Scientist: The target is bacterial very short patch repair endonuclease, with this sequence: MTDVVSSEKRSQMMSGIRSKNTGPEMIVRRELHARGFRYRLHAKELPGKPDLVFPRYRCVVMVHGCFWHGHDCHLFKLPGTRVDFWLAKINRNRQRDIEVREALQAQSWRVLEVWECDLRASKKFGYIPLVDRIENWICAEGT

The starting minibinder is: WNDFFFSEDSLFLVDFMNGAAQMFADGIKEENEKLSDEELLKELKDFLREVGRQQGFSKELIERFLEEN

Here is the predicted structure of the unmutated complex.
Amino acid sequence: MTDVVSSEKRSQMMSGIRSKNTGPEMIVRRELHARGFRYRLHAKELPGKPDLVFPRYRCVVMVHGCFWHGHDCHLFKLPGTRVDFWLAKINRNRQRDIEVREALQAQSWRVLEVWECDLRASKKFGYIPLVDRIENWICAEGT
Amino acid sequence: WNDFFFSEDSLFLVDFMNGAAQMFADGIKEENEKLSDEELLKELKDFLREVGRQQGFSKELIERFLEEN
Repeated sequence: MTDVVSSEKRSQMMSGIRSKNTGPEMIVRRELHARGFRYRLHAKELPGKPDLVFPRYRCVVMVHGCFWHGHDCHLFKLPGTRVDFWLAKINRNRQRDIEVREALQAQSWRVLEVWECDLRASKKFGYIPLVDRIENWICAEGT
Repeated sequence: WNDFFFSEDSLFLVDFMNGAAQMFADGIKEENEKLSDEELLKELKDFLREVGRQQGFSKELIERFLEEN
């Protein structure tokens, strides 16, 4: 039996899987743009193709899903099945995050990691407290 | 009617579910599992229900995602 119908649903699900333009990333982009920030996206010439690049401030902002990056918070729990597989995938992501941060810093970029749990907690306040902290962090080195 | 307040919750849900589905698909390929398409879909949905609840998404929101996708 061909997998035509299941394949179309499967392809639809897979096409939404992205390391870029994630839902949390889009929120951060929207809020910072509304505050007058302009940035480059996913610069291919930089280690890790950071989500947001602010050349004026020599910094990057990375928006992380807590599950995918193994963040020590309430959003990270291993699934009950195939635990070794999931742990291996998440640990690989954690190691890559370290390598990317170090590579960016070696090129004199400041790196801010924005976590999904903070975004979700800030939603009830219109994201204002979180975006204020991001803005202050971006601008602090320009004084 | 296009009230999307839960649509920002849906953004977190959809982003998470797409990533989880990819990891599930990668795991199936690596384990060389011999499941029918129907069995795979059922196991995928069961997996997404489990991890979605672990992320704090409501059962209603998860089931709407599964029914629409």

Colleague: The structures and binding effects here all come from prediction, so they are plausible guesses rather than measurements.

Scientist: Is the L11M variant a tighter or looser binder than the starting design?

Colleague: Neither; predicted affinity is about the same. This swaps one hydrophobic side chain for another in binder helix 2, and neither version docks convincingly. The start remains our template.

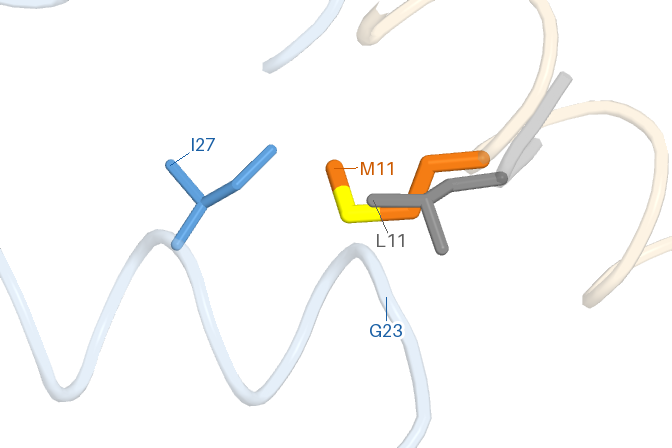
L11M near target Gly23 and Ile27, with the old side chain gray, the new one orange and the target blue. Only one of the repeated predictions is pictured each time, with dashes for its possible hydrogen bonds; only those that persist from model to model count as bonds in the text.

Scientist: How would you describe the impact of G27A with Q54N?

Colleague: Positive, the prediction says, and a credible complex emerges. Binder Ala27 in helix 2 rests against target Phe85 and Trp86, while Asn54 in helix 3 meets target Lys77. Alanine may steady the helix and supply a small greasy contact, but either edit could be responsible. This becomes the template.

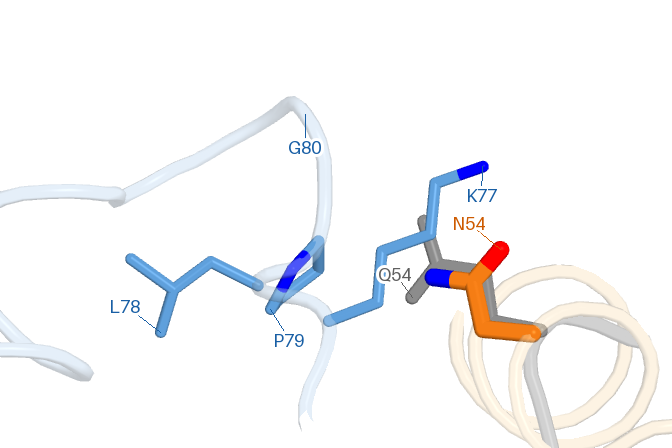
Q54N beside target Lys77, Leu78, Pro79 and Gly80.

Scientist: Does the A20T, N54W variant bind less well than the template?

Colleague: Yes, it is predicted to, and the docking becomes uncertain. Binder Ala20 grazes target Trp68 in the template, and Asn54 lies against target Lys77. Both replacements are bulkier, so crowding is plausible.

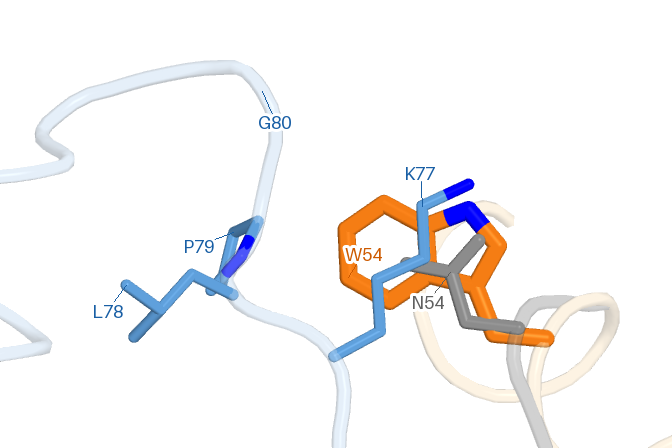
N54W beside target Lys77, Leu78, Pro79 and Gly80.

Scientist: Give me a call on I28V: keep, cut or indifferent?

Colleague: Indifferent; computed binding is flat, so the template stands. The shorter helix 2 side chain leaves target Val4 and only brushes target Arg82, suggesting the Val4 contact is dispensable.

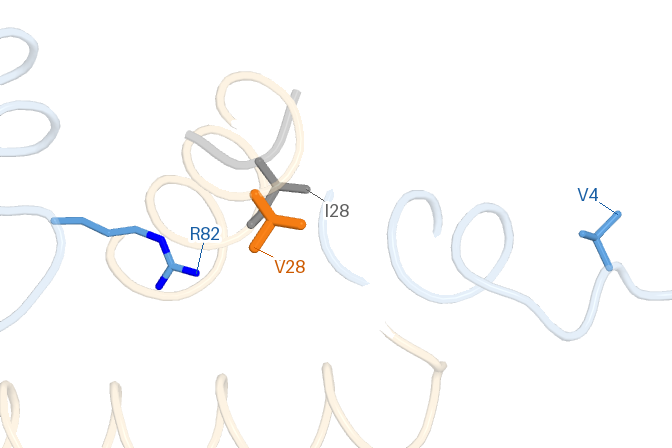
I28V with target Val4 and Arg82.

Scientist: Is binding preserved, improved or reduced following E50L and N54Y?

Colleague: Reduced, in the model, with no reliable placement. In the template, binder Glu50 in helix 3 lies against target Pro79 and hydrogen-bonds to the Gly80 backbone. A leucine side chain cannot make that bond, and tyrosine may crowd target Lys77.

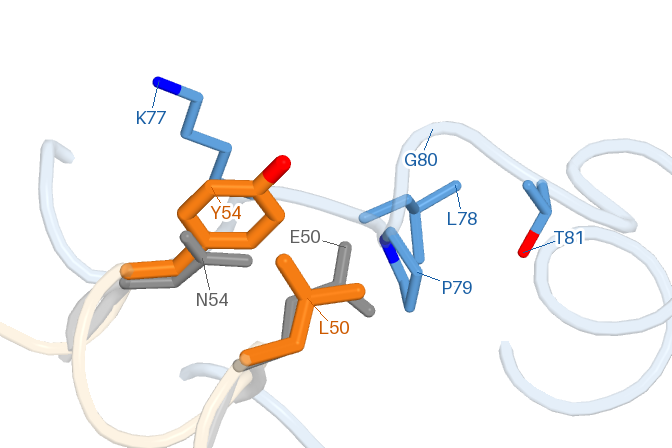
N54Y and E50L along the target stretch from Lys77 to Thr81.

Scientist: Tighter or looser with D15T?

Colleague: Neither, as predicted. In helix 2, threonine keeps aspartate's contact with target Pro24, reaches Thr22 and hydrogen-bonds to the Gly23 backbone. Binder Asp26 also gains a salt bridge to target Lys89. The extra contacts bring no clear benefit, so we retain the template.

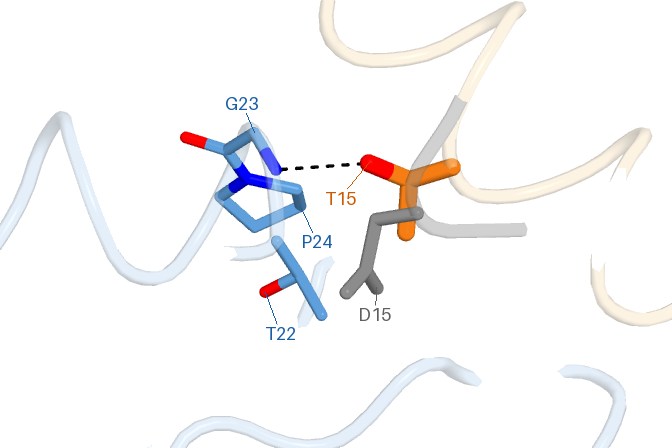
D15T with target Thr22, Gly23 and Pro24.

Scientist: What is the impact of D15S, N18S and I28V together?

Colleague: Probably negligible, by the prediction. Binder Ser15 trades target Pro24 for a hydrogen bond to the Gly23 backbone. Binder Ser18 still touches target Ile17 but lacks asparagine's bond to the Gly16 backbone, and Val28 loses target Val4. Gains and losses may cancel, and none is adopted.

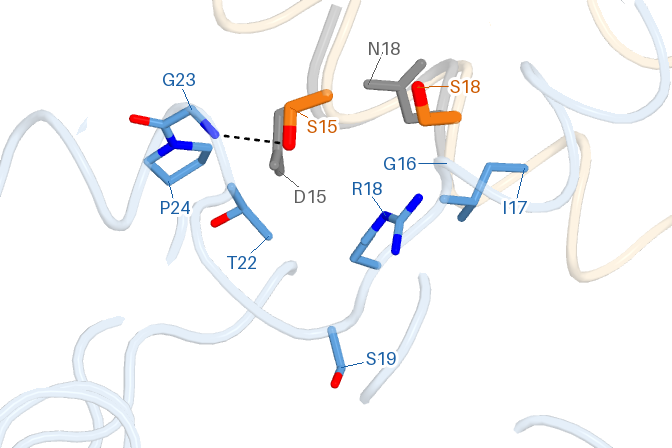
D15S and N18S near target Gly16, Ile17, Gly23 and Pro24.

Scientist: Does M23K with N32Y and E50W bind less well?

Colleague: Yes, that is the expectation, and the pose is no longer trustworthy. The template's Met23, in helix 2, nestles among target Phe67, Trp68, Trp86 and Lys89, where a positive charge may be unwelcome. Yet the Glu50 side chain, with its hydrogen bond, is also replaced, so blame is unclear. Binder Asn32, in a loop, has no lasting contact to lose.

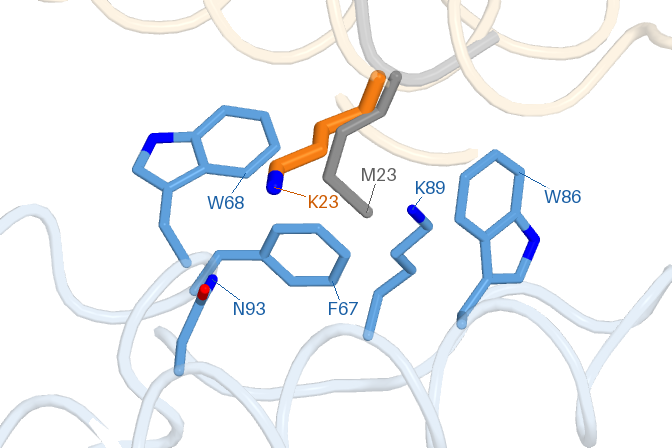
M23K, laid onto the earlier design's pose, near target Phe67, Trp68, Trp86 and Lys89.

Scientist: Keep or cut M23L with L40Y?

Colleague: Indifferent; modelled binding is level and the template stays. Binder Leu23 occupies much the same aromatic patch, exchanging target Trp68 for Phe85. In helix 3, Tyr40 gives up leucine's contact with target Val4, again at no evident cost.

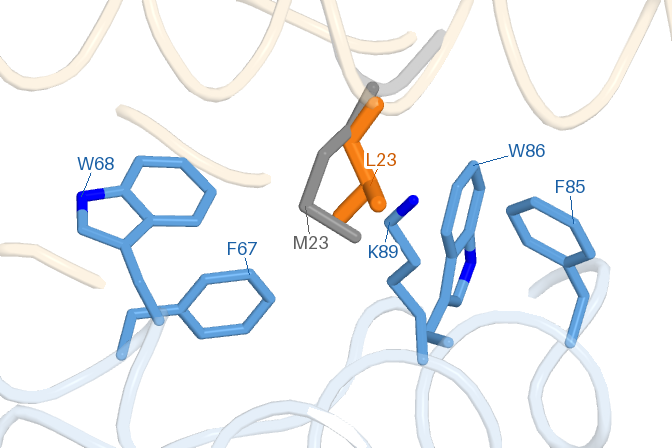
M23L among target Phe67, Trp68, Phe85, Trp86 and Lys89.

Scientist: Is binding preserved following N54D and F57Q?

Colleague: It is predicted to fall sharply, leaving no dependable pose. In the template, Phe57 reaches from a binder loop to lie against target Arg120, and glutamine removes that ring. Aspartate might seem suited to target Lys77, but any benefit fails to rescue the pair.

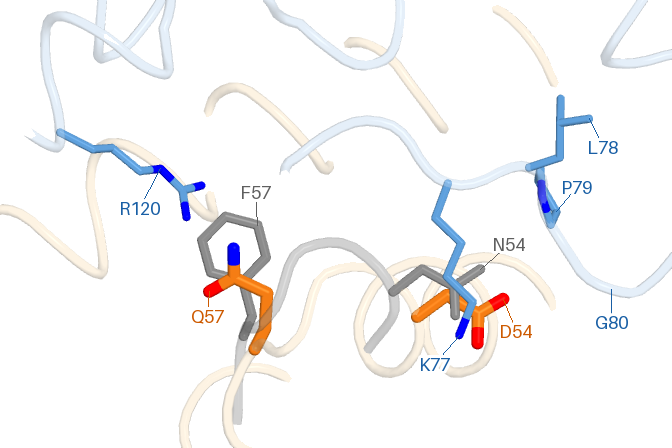
N54D and F57Q with target Lys77, Pro79 and Arg120.

Scientist: Is the M23S variant tighter or looser?

Colleague: Tighter, according to the model, so it becomes the template. Serine loses target Phe67 but still touches Trp68, Trp86 and Lys89. A smaller residue may let the helix settle more comfortably than methionine or leucine does, though the contacts alone don't establish that.

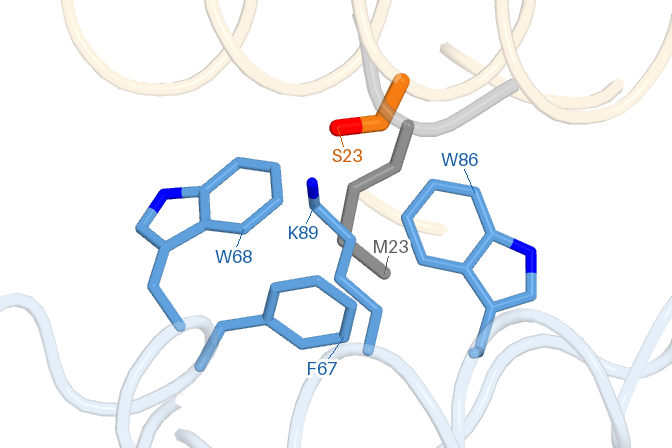
M23S with target Phe67, Trp68, Trp86 and Lys89.

Scientist: How would you describe the impact of K34H?

Colleague: Most likely negligible for predicted binding. The pose moves, but neither residue at this binder loop position holds on to the target. We stay with lysine.

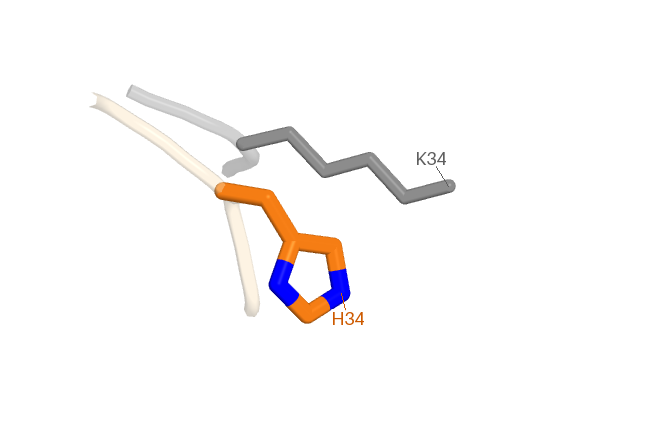
K34H, with the old binder laid onto the new pose and no target residue close enough to draw.

Scientist: Does the F12Y, D15L, Q22Y variant bind less well?

Colleague: Yes, as modelled, and it sits differently. The template's Phe12, in helix 2, touches target Pro24, Ile27, Glu116, Leu119 and Arg120. Tyrosine adds hydrogen bonds to Glu116 and Arg120 but loses Ile27 and Leu119, perhaps a poor trade. Binder Leu15 also swaps target Gly23 and Pro24 for Thr22, while binder position 22 stays uninvolved.

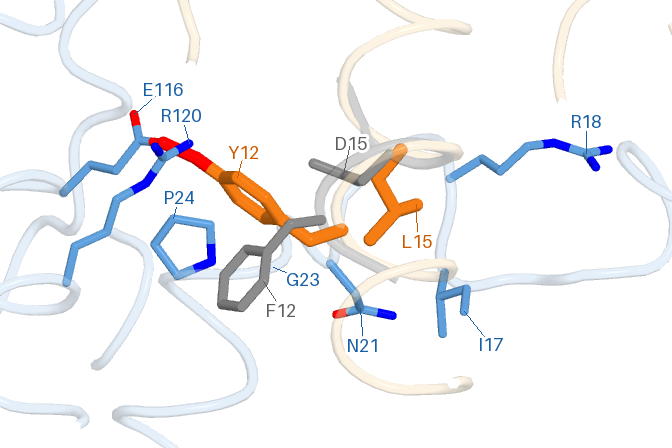
F12Y and D15L near target Gly23, Pro24, Glu116 and Arg120, with the old binder laid onto the new pose.

Scientist: Your call on L11D with E68L?

Colleague: Indifferent; expected binding hardly changes, nor do we change templates. Binder Asp11 only skims target Gly23, where leucine has no stable contact, and position 68 in helix 4 stays clear of the target. The pose shifts, and binder Glu8 stops leaning on target Tyr127.

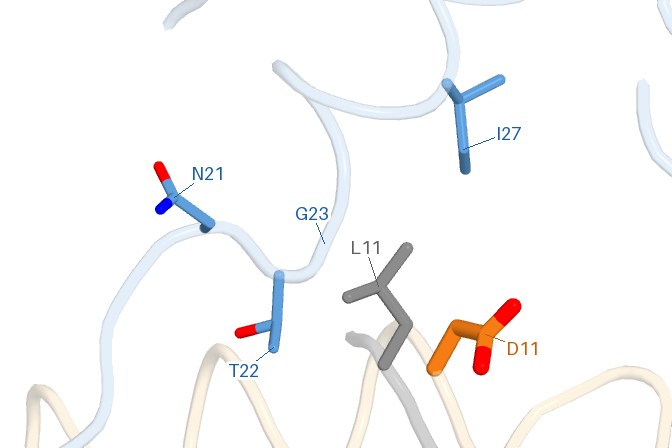
L11D near target Asn21, Thr22, Gly23 and Ile27.

Scientist: Preserved, improved or reduced after E8D and G19E?

Colleague: Improved, by prediction, giving a new template with an adjusted pose. Both sit in helix 2. Asp8 keeps glutamate's salt bridge to target Arg30 and hydrogen bond to Tyr127, and adds contacts with Ile27 and Lys123. Where glycine merely grazes target Trp68, Glu19 lies against it and pairs with Arg18. Acids plausibly suit these basic surroundings, though the credit cannot be divided.

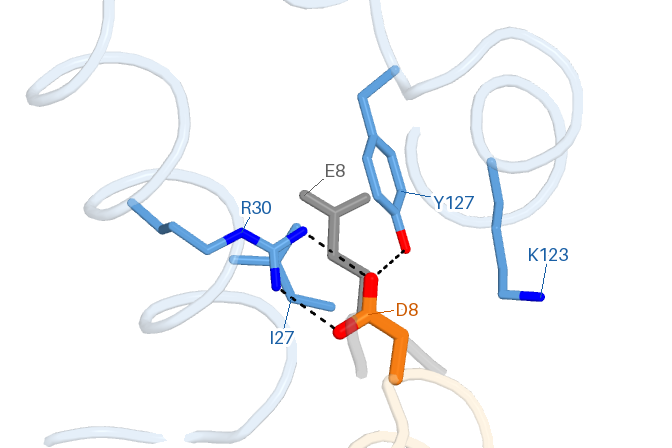
E8D with target Ile27, Arg30, Lys123 and Tyr127.

Scientist: Tighter or looser with E19D, S23Q and F47A?

Colleague: Looser, the model suggests. Binder Asp19 no longer reaches target Arg18, and Ala47 in helix 3 loses phenylalanine's hold on target Pro79 and Trp86. Binder Phe24 takes up those contacts as the pose moves, while Glu30 leaves target Phe85. Binder Gln23 gains a hydrogen bond to target Lys89, apparently too little compensation.

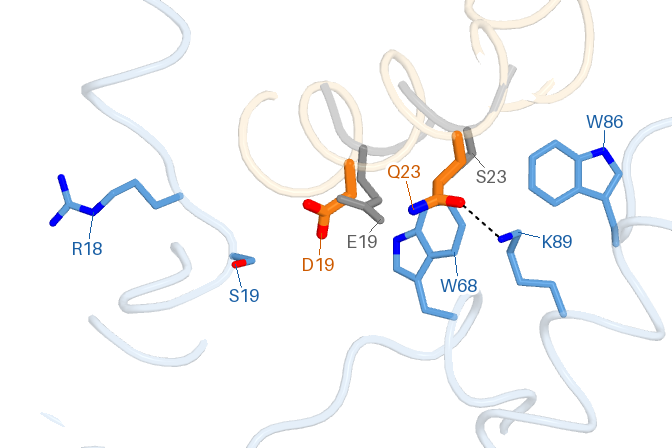
S23Q and E19D near target Arg18, Trp68, Trp86 and Lys89.

Scientist: What is the impact of F12V with A27V?

Colleague: Strongly negative, in the prediction. Binder Val12 loses target Pro24, Ile27 and Leu119 and scarcely reaches Glu116 and Arg120, so an emptied pocket is a likely cause. Binder Val27 adds target Trp86 to its Phe85 contact, but its bulk may contribute to the shifted pose. Binder Val51 leaves target Pro79, although Glu30 gains a salt bridge to target Arg92.

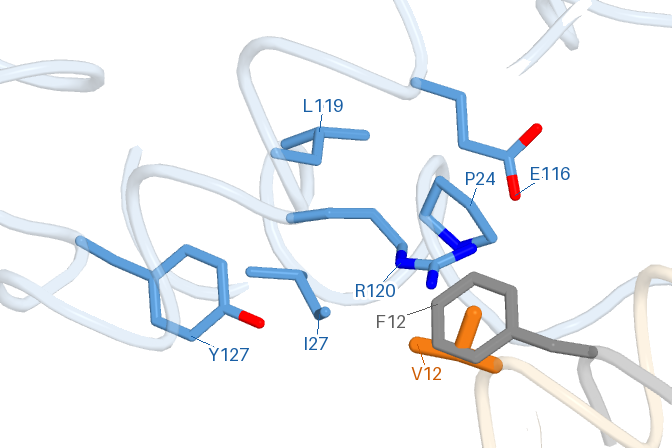
F12V among target Pro24, Ile27, Glu116, Leu119 and Arg120.

Scientist: Does D8W with I28Y bind less well?

Colleague: Yes, it is expected to. Binder Trp8 hydrogen-bonds to the backbone of target Leu119 and Arg120, but forfeits the Arg30 salt bridge and Tyr127 hydrogen bond, which may matter more. Binder Tyr28 loses a faint contact with target Arg82. The binder repositions, bringing its Asn18 and Phe65 against target Ile17.

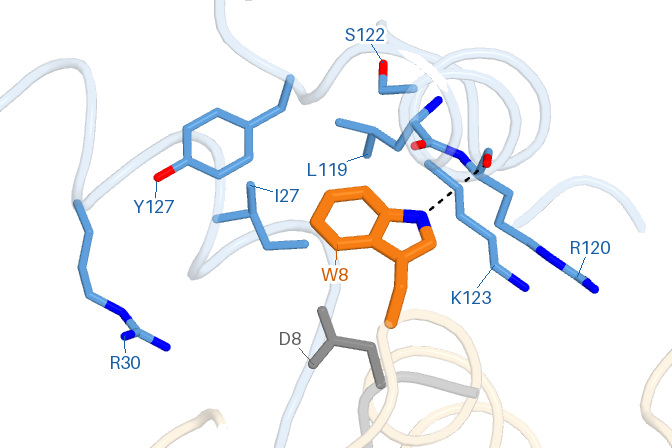
D8W near target Arg30, Leu119, Arg120, Lys123 and Tyr127.

Scientist: Keep or cut V14L, D15S and L41K?

Colleague: Keep; predicted binding improves. Binder Ser15 retains aspartate's hydrogen bond to the target Gly23 backbone while shedding contacts with Thr22 and Pro24. Positions 14 in helix 2 and 41 in helix 3 make no sustained target contact before or after. The contacts don't explain the gain, and D15S also appears in an earlier neutral combination.

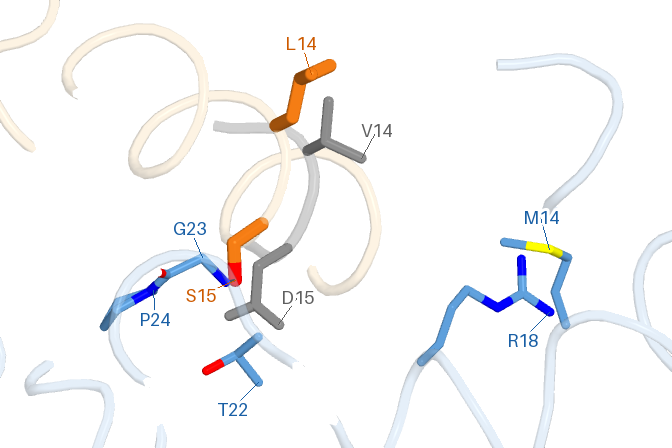
D15S and V14L near target Met14, Arg18, Thr22, Gly23 and Pro24.

Scientist: Which design comes out best overall?

Colleague: That one, carrying E8D, V14L, D15S, G19E, M23S, G27A, L41K and Q54N. It has a confidently modelled interface and far better predicted binding than the start. Its sequence is: WNDFFFSDDSLFLLSFMNEAAQSFADAIKEENEKLSDEELKKELKDFLREVGRNQGFSKELIERFLEEN

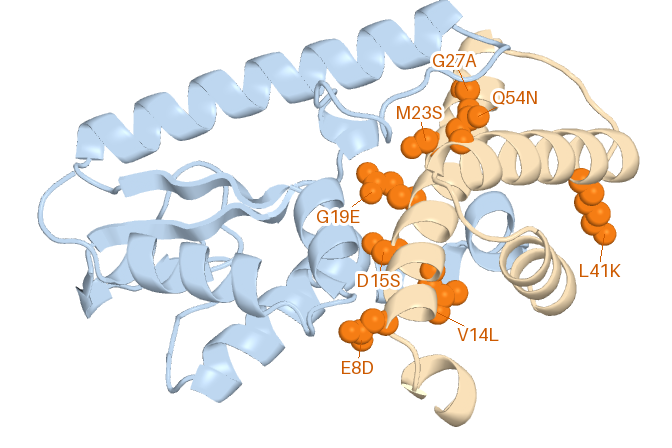
The whole final complex, with the target pale blue, the binder pale orange and side chains that differ from the start as orange spheres.

Scientist: So what does this target want from a binder?

Colleague: Along binder helix 2, the predictions favor an acid at 8 for target Arg30 and Tyr127, phenylalanine at 12 in the pocket by target Ile27 and Leu119, and a small hydrogen-bonding residue at 15. Against the target's aromatic patch, they favor Phe16, Glu19 and small residues at 20, 23 and 27, with serine at 23 the one gain isolated to a single edit. Glu19 ends up touching target Trp68 without its Arg18 salt bridge.

Further along the binder, Phe47, Glu50, Val51 and Asn54 line the target loop from Lys77 to Gly80, and Phe57 covers target Arg120. Binder Asp9 pairs with target Lys123, and Glu31, Glu33 and Glu43 with target Arg82, though these are untested by edits.

The predictions discourage replacing the phenylalanines at 12, 47 and 57, or putting large hydrophobic side chains at 8, 50 or 54. Each warning rests on combined edits, so the individual culprits remain uncertain.